The target is the bacterial ribosomal silencing factor RsfS.

Target sequence: MDLVSNQAGLDQEAEDALSRLSPEQRSQTILSLILQELDDDKAENVVTIPLAGKSDIADAMVIASGRSQRHVAAMADKVLRRLKDAGFGRARIEGKTACDWVLIDAEDVIVHLFRPEVRDFYNLERVWSEAAHAPAKPDA

Starting minibinder: HLSREERRERFVKKVLENPSLFRAFVEVMLDFLKKMGIKTKEEALKGLEAFLEIYNYMLTRELFEKLRERTIKEFLKQQ

Predicted starting complex, target first:
């Protein structure tokens, strides 16, 4: 009857441990949790884009595909749950369930989950690839 | 740690001050219009609003309008 009540103490201990991490360790921890969950959930074509030197919006961006709207939504929920269980409970989900796109704002890491055809249309990967690839060659 | 708002402000400033980054957004928006099969200015304006929903966490409306203006200008030249 009382097995449910002890979770709050474990969450506080996780939060205390997090306060001892450097900013870089915090970002890497968030990133590792996200990538582990996406792998567990069979996310497709996972790409991680380090944003140091490119943007202050986050330390990394993760882009991945899901096979269906339900798969995308389920992965987003599970990523959010894993982050919360590890003490990163301020992560938020945005996007439209009907539009085959979900964003997870995990503060230091931004995650985009798409159906594959939607991902190709918005091509977030190219923004960062082209900015980092400033032209030695205009049409490469 | 920077707040979400501070991170967004710094990024907007970087895009406005960095022509290569500004151009990268314009090229992605042009490619989006091409992939969607969009042929008219009216369709392009509508299509690019959907683009803002995806990039909202890092673009202000003001920066988006500047990107859109440049994109539409280039789109019309390609027609």
């Amino acid at each position: 009857m009382d097995l449910v009540s002890n979770q709050a103490g474990l969450d506080q201990e996780a939060e205390d441990a997090l306060s001892r991490l450097s900013p870089e360790q915090r970002s890497q921890t968030i990133l590792s949790l996200i990538l582990q969950e996406l792998d567990d959930d069979k996310a497709e074509n996972v790409v991680t884009i380090p944003l140091a030197g490119k943007s202050d919006i986050a330390d990394a961006m993760v882009i991945a595909s899901g096979r269906s709207q339900r798969h995308v939504a389920a992965m987003a929920d599970k990523v959010l749950r894993r982050l919360k269980d590890a003490g990163f409970g301020r992560a938020r989900i945005e996007g439209k369930t009907a539009c085959d796109w979900v964003l997870i704002d995990a503060e230091d890491v931004i995650v985009h989950l798409f159906r594959p055809e939607v991902r190709d249309f918005y091509n977030l990967e190219r923004v960062w690839s082209e900015a980092a690839h400033a032209p030695a060659k205009p049409d490469a | 740690h920077l707040s979400r708002e501070e991170r967004r402000e710094r990024f907007v400033k970087k895009v406005l001050e960095n022509p290569s980054l500004f151009r990268a957004f314009v090229e992605v928006m042009l490619d989006f219009l091409k992939k969607m099969g969009i042929k008219t200015k009216e369709e392009a304006l509508k299509g690019l609003e959907a683009f803002l929903e995806i990039y909202n966490y890092m673009l202000t409306r003001e920066l988006f309008e500047k990107l859109r203006e440049r994109t539409i200008k280039e789109f019309l030249k390609q027609q």

All structures and binding effects here are predicted by computation, not measured.

## Variant 1: R4K, Y55D

Q: Binder R4 salt-bridges target D105 and hydrogen-bonds to the target backbone at I57 and E107, while binder Y55 rests on target L124. What is the predicted consequence of R4K with Y55D?

A: Reduced binding is predicted, so the starting design remains the reference. No reliable pose emerges. Lysine may not reproduce arginine's hydrogen bonds, and aspartate probably suits a leucine neighbour poorly.

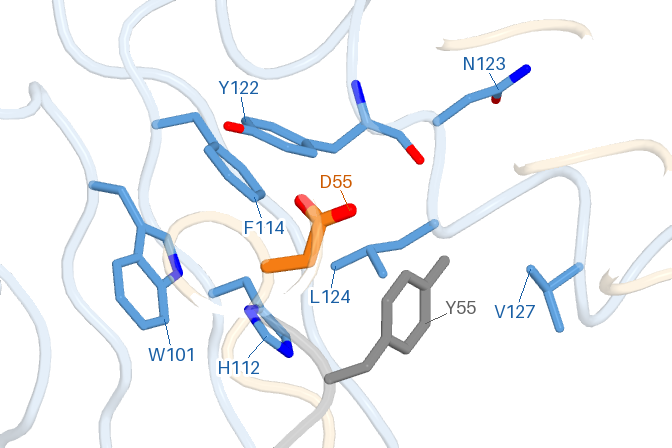
Y55D laid onto the reference pose, with the old side chain gray, the new one orange and target residues, including Y122 and L124, blue. Here and below, any dashes link polar atoms that lie close in one sampled model; the text goes by what most predictions agree on, which may be fewer bonds.

## Variant 2: E53N, M58K

Q: Binder E53, on helix 3, pairs with target K96, and binder loop residue M58 lies against target I57 and W128. How should E53N with M58K compare with the reference?

A: Binding is predicted to be impaired, and the binder's placement is uncertain. Losing a salt bridge or bringing charge to a hydrophobic patch could each be responsible.

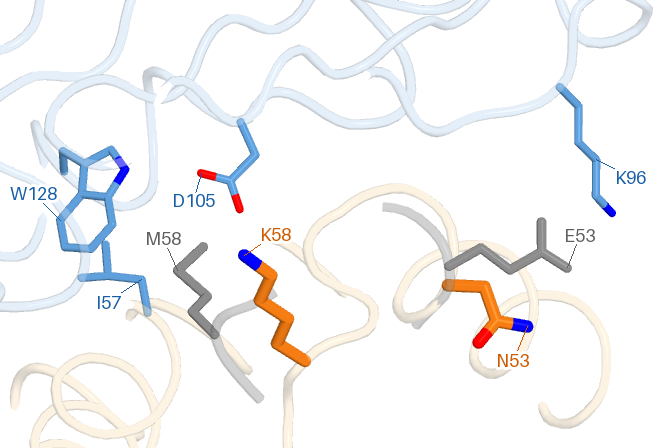
M58K and E53N laid onto the reference pose, near target I57, K96 and W128.

## Variant 3: R7Y

Q: On helix 1, binder R7 touches target D56 and I57, hydrogen-bonds to the D56 backbone and salt-bridges target D108. What does R7Y do to binding?

A: Predicted binding becomes weaker, with no dependable pose. This acidic patch probably favors a positive charge, which tyrosine lacks.

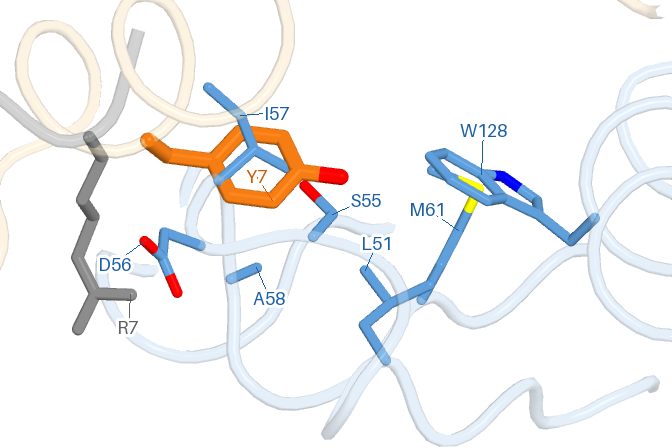
R7Y laid onto the reference pose, near target D56 and I57.

## Variant 4: M36R, I54V

Q: Binder M36, on helix 2, meets target F121, and binder I54, on helix 3, sits among target W101, F114, Y122 and L124. Would M36R with I54V outcompete the reference?

A: Yes, it is predicted to, and it becomes the reference. Both new side chains keep the same partners, while binder R4 gains target I110 and binder Y55 hydrogen-bonds to the target Y122 backbone. The smaller valine may let helix 3 settle better, though neither mutation is tested alone.

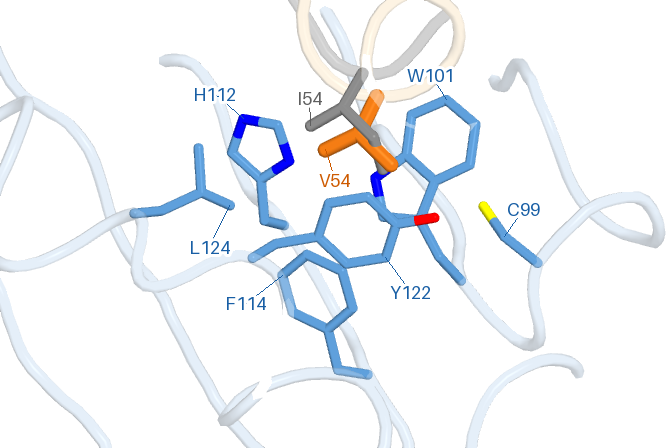
I54V among target W101, F114, Y122 and L124.

## Variant 5: F25Y, F32M

Q: On helix 2, binder F25 contacts target V127, and binder F32 contacts target F121 and Y122. True or false: F25Y with F32M would boost affinity.

A: False; predicted affinity goes down. The pose is unresolved, but the added hydroxyl may be awkward to bury, and methionine may match the target's rings less well.

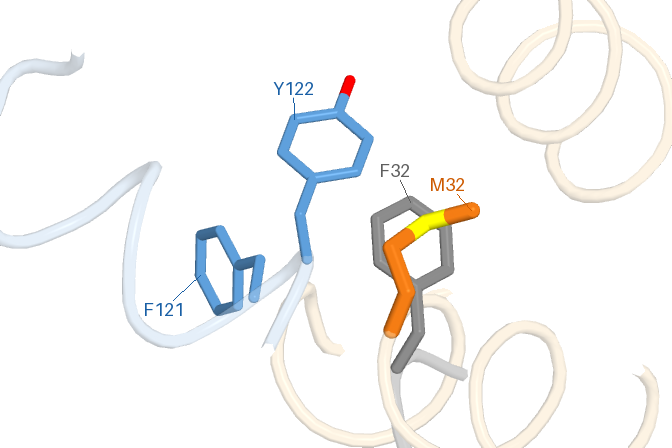
F32M beside target F121 and Y122.

## Variant 6: K35H, Y57F

Q: Binder K35 touches target F121 and hydrogen-bonds to the target D120 backbone. Binder loop residue Y57 nestles against target I57, M61, L103 and I110, hydrogen-bonding to target H112 and W128. Is K35H with Y57F bad news?

A: Yes, it is bad news for predicted binding, and no clear pose forms. Histidine lacks lysine's reach and phenylalanine lacks the hydroxyl, so either could cost hydrogen bonds.

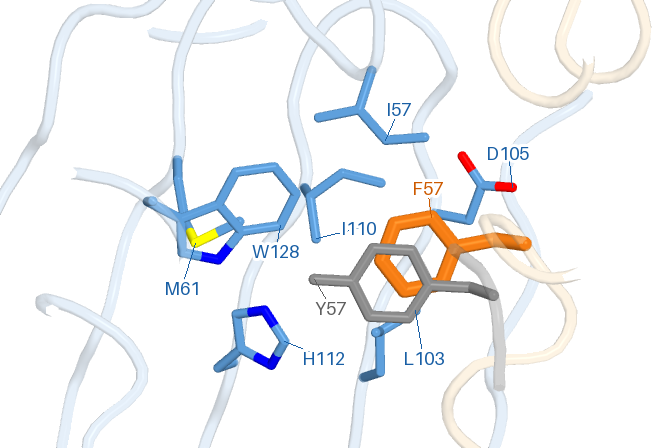
Y57F among target L103, I110, H112 and W128.

## Variant 7: R7M, R36F

Q: Binder R7 engages target D56, I57 and D108, and binder R36 leans on target F121. What is the binding consequence of R7M with R36F?

A: Reduced binding is predicted, without a trustworthy pose. As with R7Y, losing the charge beside target D108 is a plausible cause, though R36F may contribute.

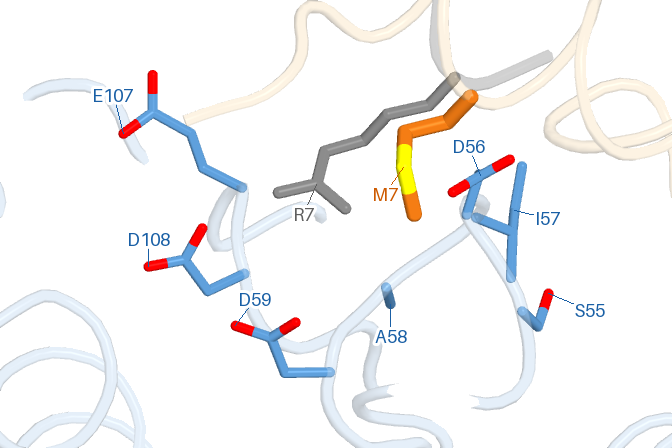
R7M laid onto the reference pose, near target D56, D59 and D108.

## Variant 8: R4H, K35W

Q: Binder R4 reaches target I57, D105, E107 and I110, while binder K35 meets target D120 and F121. What is expected of R4H with K35W?

A: Binding is expected to be impaired relative to the reference. The new contacts are uncertain, but both mutations replace flexible, positive side chains with rings that probably suit these acidic surroundings less.

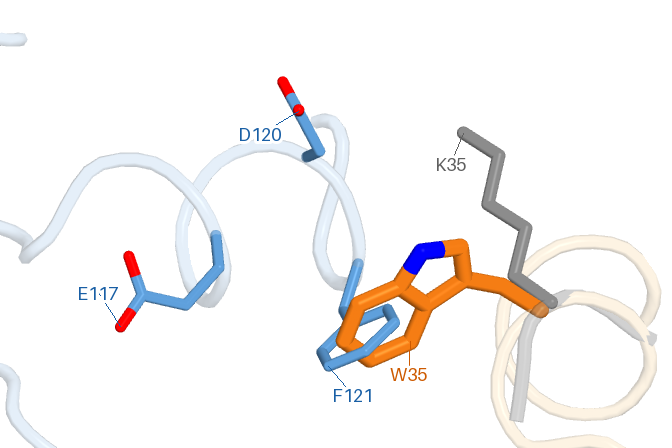
K35W laid onto the reference pose, near target D120 and F121.

## Variant 9: R8Q, Y55R

Q: Binder R8 only grazes target I57. On helix 3, binder Y55 lies against target Y122, L124 and V127 and hydrogen-bonds to the Y122 backbone. How does R8Q with Y55R affect binding?

A: Predicted binding becomes far weaker, with no settled pose. As in variant 1, a charge replaces a ring on a hydrophobic surface, making Y55R the likelier cause.

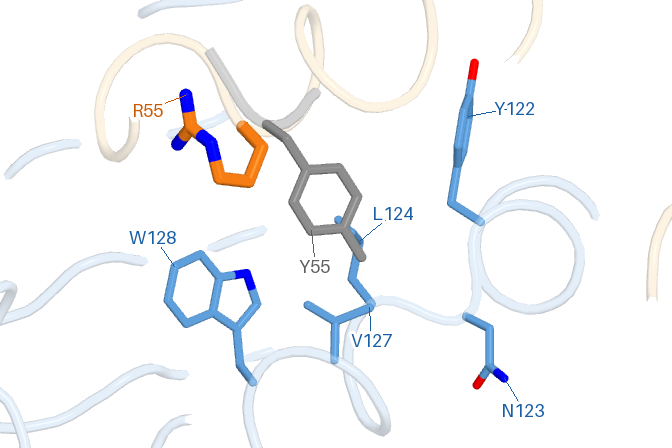
Y55R beside target Y122, L124 and V127.

## Variant 10: S20K, A50D

Q: Binder S20, on helix 2, has no lasting target contact, and binder A50, on helix 3, just brushes target Y122. Would S20K with A50D outcompete the reference?

A: Yes, the prediction says it would, and both mutations carry forward. K20 still has no steady partner, D50 remains marginal, and binder Y55 loses target V127. The contacts do not explain the gain.

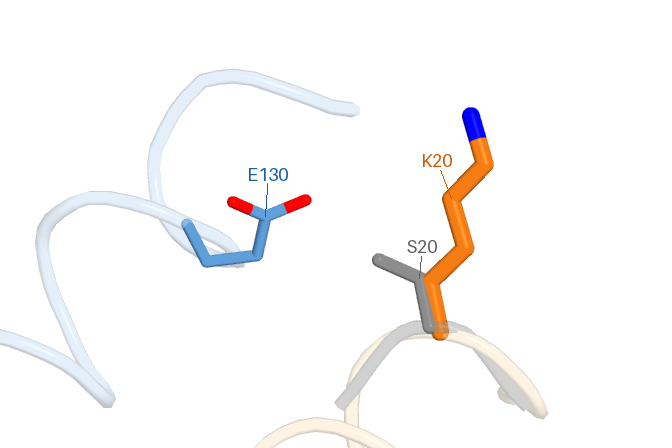
S20K near target E130.

## Variant 11: A24V, N56K

Q: Binder A24, on helix 2, touches target E130, while binder loop residue N56 has no regular partner. True or false: A24V with N56K would boost affinity.

A: True, predicted affinity rises greatly, and this becomes the reference. V24 keeps the E130 contact, and K56 salt-bridges target E94. Binder H1, E53 and Y55 gain target P23, W101 and V127, respectively. The new charge pair and fuller packing may both help.

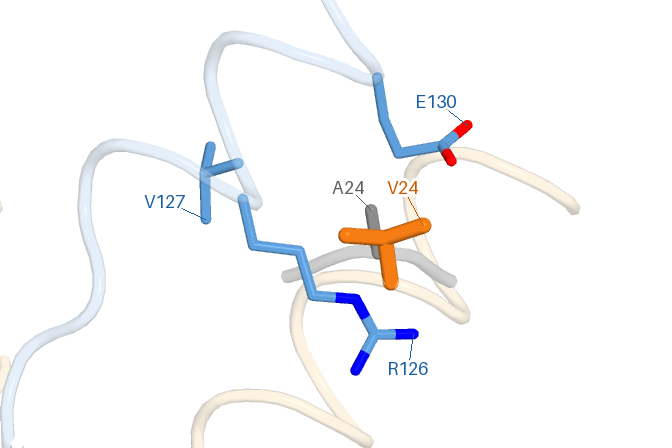
A24V beside target R126, V127 and E130.

## Variant 12: F11L, M58P

Q: Binder F11, on helix 1, contacts target I57, W128 and A131, and binder M58 contacts target I57, V127 and W128. Is F11L with M58P bad news?

A: Yes, very bad news for predicted binding. The binder adopts a different pose, with L11 on target W101 and Y122, and P58 on target F121. Losing the ring or stiffening the loop may undermine the original fit.

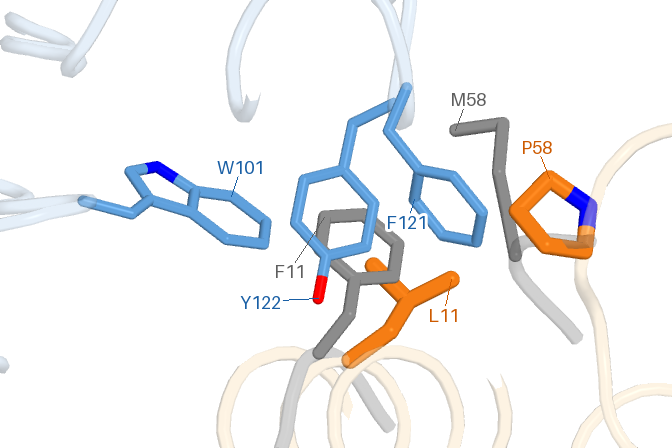
F11L and M58P, with the old binder laid onto the new pose, near target W101, F121 and Y122.

## Variant 13: F11H, V28E

Q: Binder F11 sits against target I57, W128 and A131, and binder V28, on helix 2, against target R126 and V127. What follows from F11H with V28E?

A: Reduced binding is predicted. H11 hydrogen-bonds to target S55 and E28 salt-bridges target R126, but binder positions 11 and 21 both lose target A131. The polar bonds probably fail to repay the cost of burying polar groups.

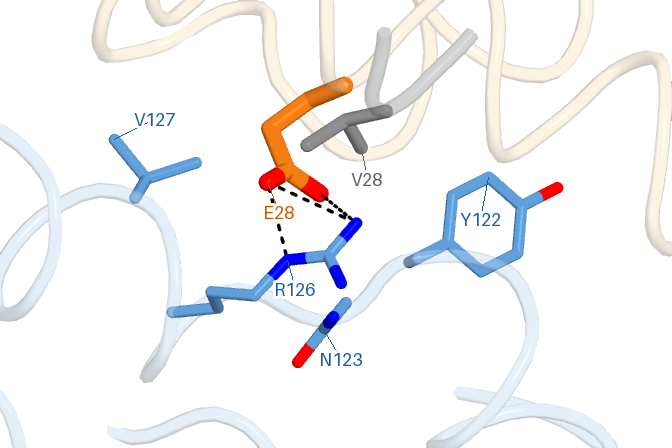
V28E beside target R126 and V127.

## Variant 14: E27D, V54I

Q: Binder E27, on helix 2, pairs with target R126, and binder V54 touches target W101, F114 and Y122. How should E27D with V54I compare with the reference?

A: Binding is expected to be impaired. D27 keeps the salt bridge and I54 adds target L124, but binder D50 loses a backbone hydrogen bond to target Y122, and binder Y55 stops packing there. Crowding by isoleucine would fit variant 4, though the shorter aspartate may also matter.

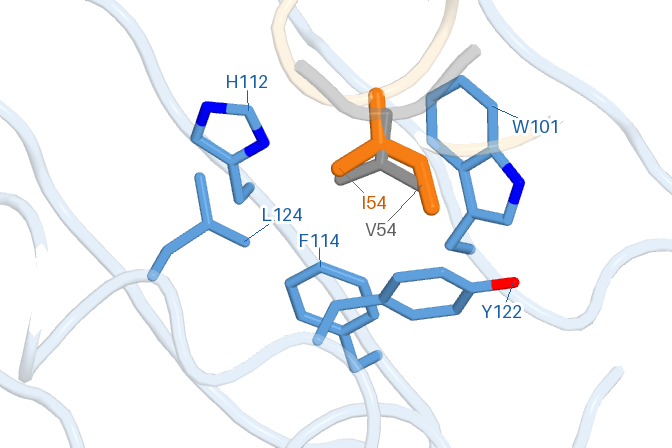
V54I among target W101, F114, Y122 and L124.

## Variant 15: R10N

Q: Binder R10, on helix 1, rests against target D56. What does R10N do to binding?

A: Predicted binding is essentially unchanged, and the reference keeps R10. N10 touches and hydrogen-bonds to target D56, which may offset small contact losses elsewhere.

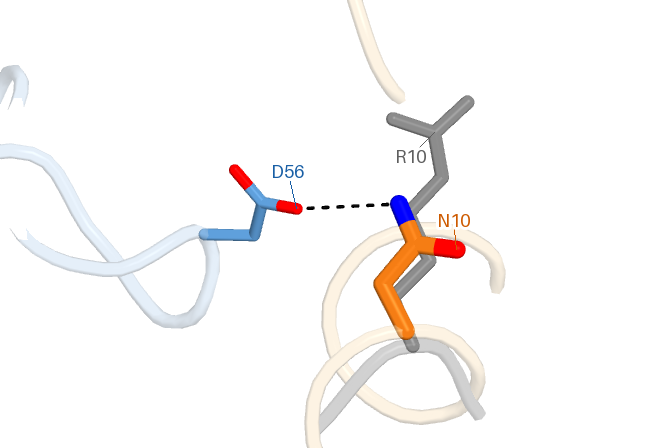
R10N beside target D56.

## Variant 16: M58G

Q: Binder loop residue M58 lies against target I57, V127 and W128. Would M58G outcompete the reference?

A: Yes, it is predicted to, and the mutation is kept. G58 hardly reaches the target, but binder R7 gains target A58 and a salt bridge to target D59, and binder V24 gains target V127. A small, flexible residue may let the helices seat better, as lysine and proline presumably would not.

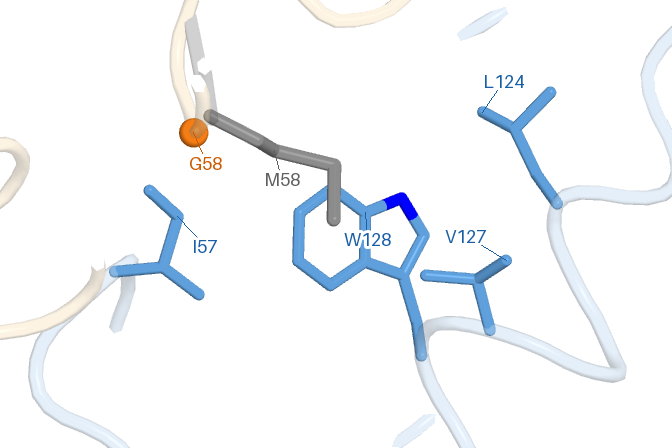
M58G near target I57, V127 and W128.

## What RsfS wants from a binder

The best design carries S20K, A24V, M36R, A50D, I54V, N56K and M58G. It is predicted to bind far better than the start, with a confidently modelled interface.

Final sequence: HLSREERRERFVKKVLENPKLFRVFVEVMLDFLKKRGIKTKEEALKGLEDFLEVYKYGLTRELFEKLRERTIKEFLKQQ

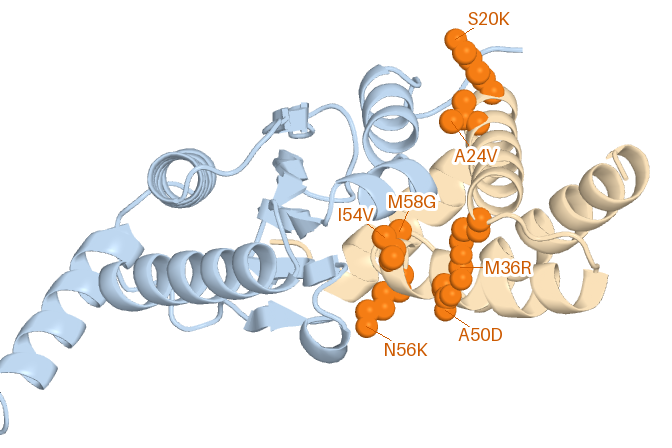
The final complex, with the target pale blue, the binder pale orange and side chains that differ from the start as orange spheres.

The predictions favor a hydrophobic centre, with binder F11, F25, V28, F32 and Y55 covering the target surface around F121, Y122, V127 and W128, and binder Y57 against target L103 and I110. They favor glycine at binder position 58 and, apparently, valine at 24 and 54.

Around that centre they favor complementary charges: binder R4 with target D105, binder R7 with target D59 and D108, binder K56 with target E94, and binder E27 with target R126. Binder K35 reaches the target D120 backbone, while binder position 10 tolerates asparagine.

They disfavor replacing binder R4 or R7, making positions 11, 28 or 55 more polar, and putting lysine or proline at 58. Most of these mutations come in pairs, so the evidence is most direct for positions 7 and 10 and for glycine at 58.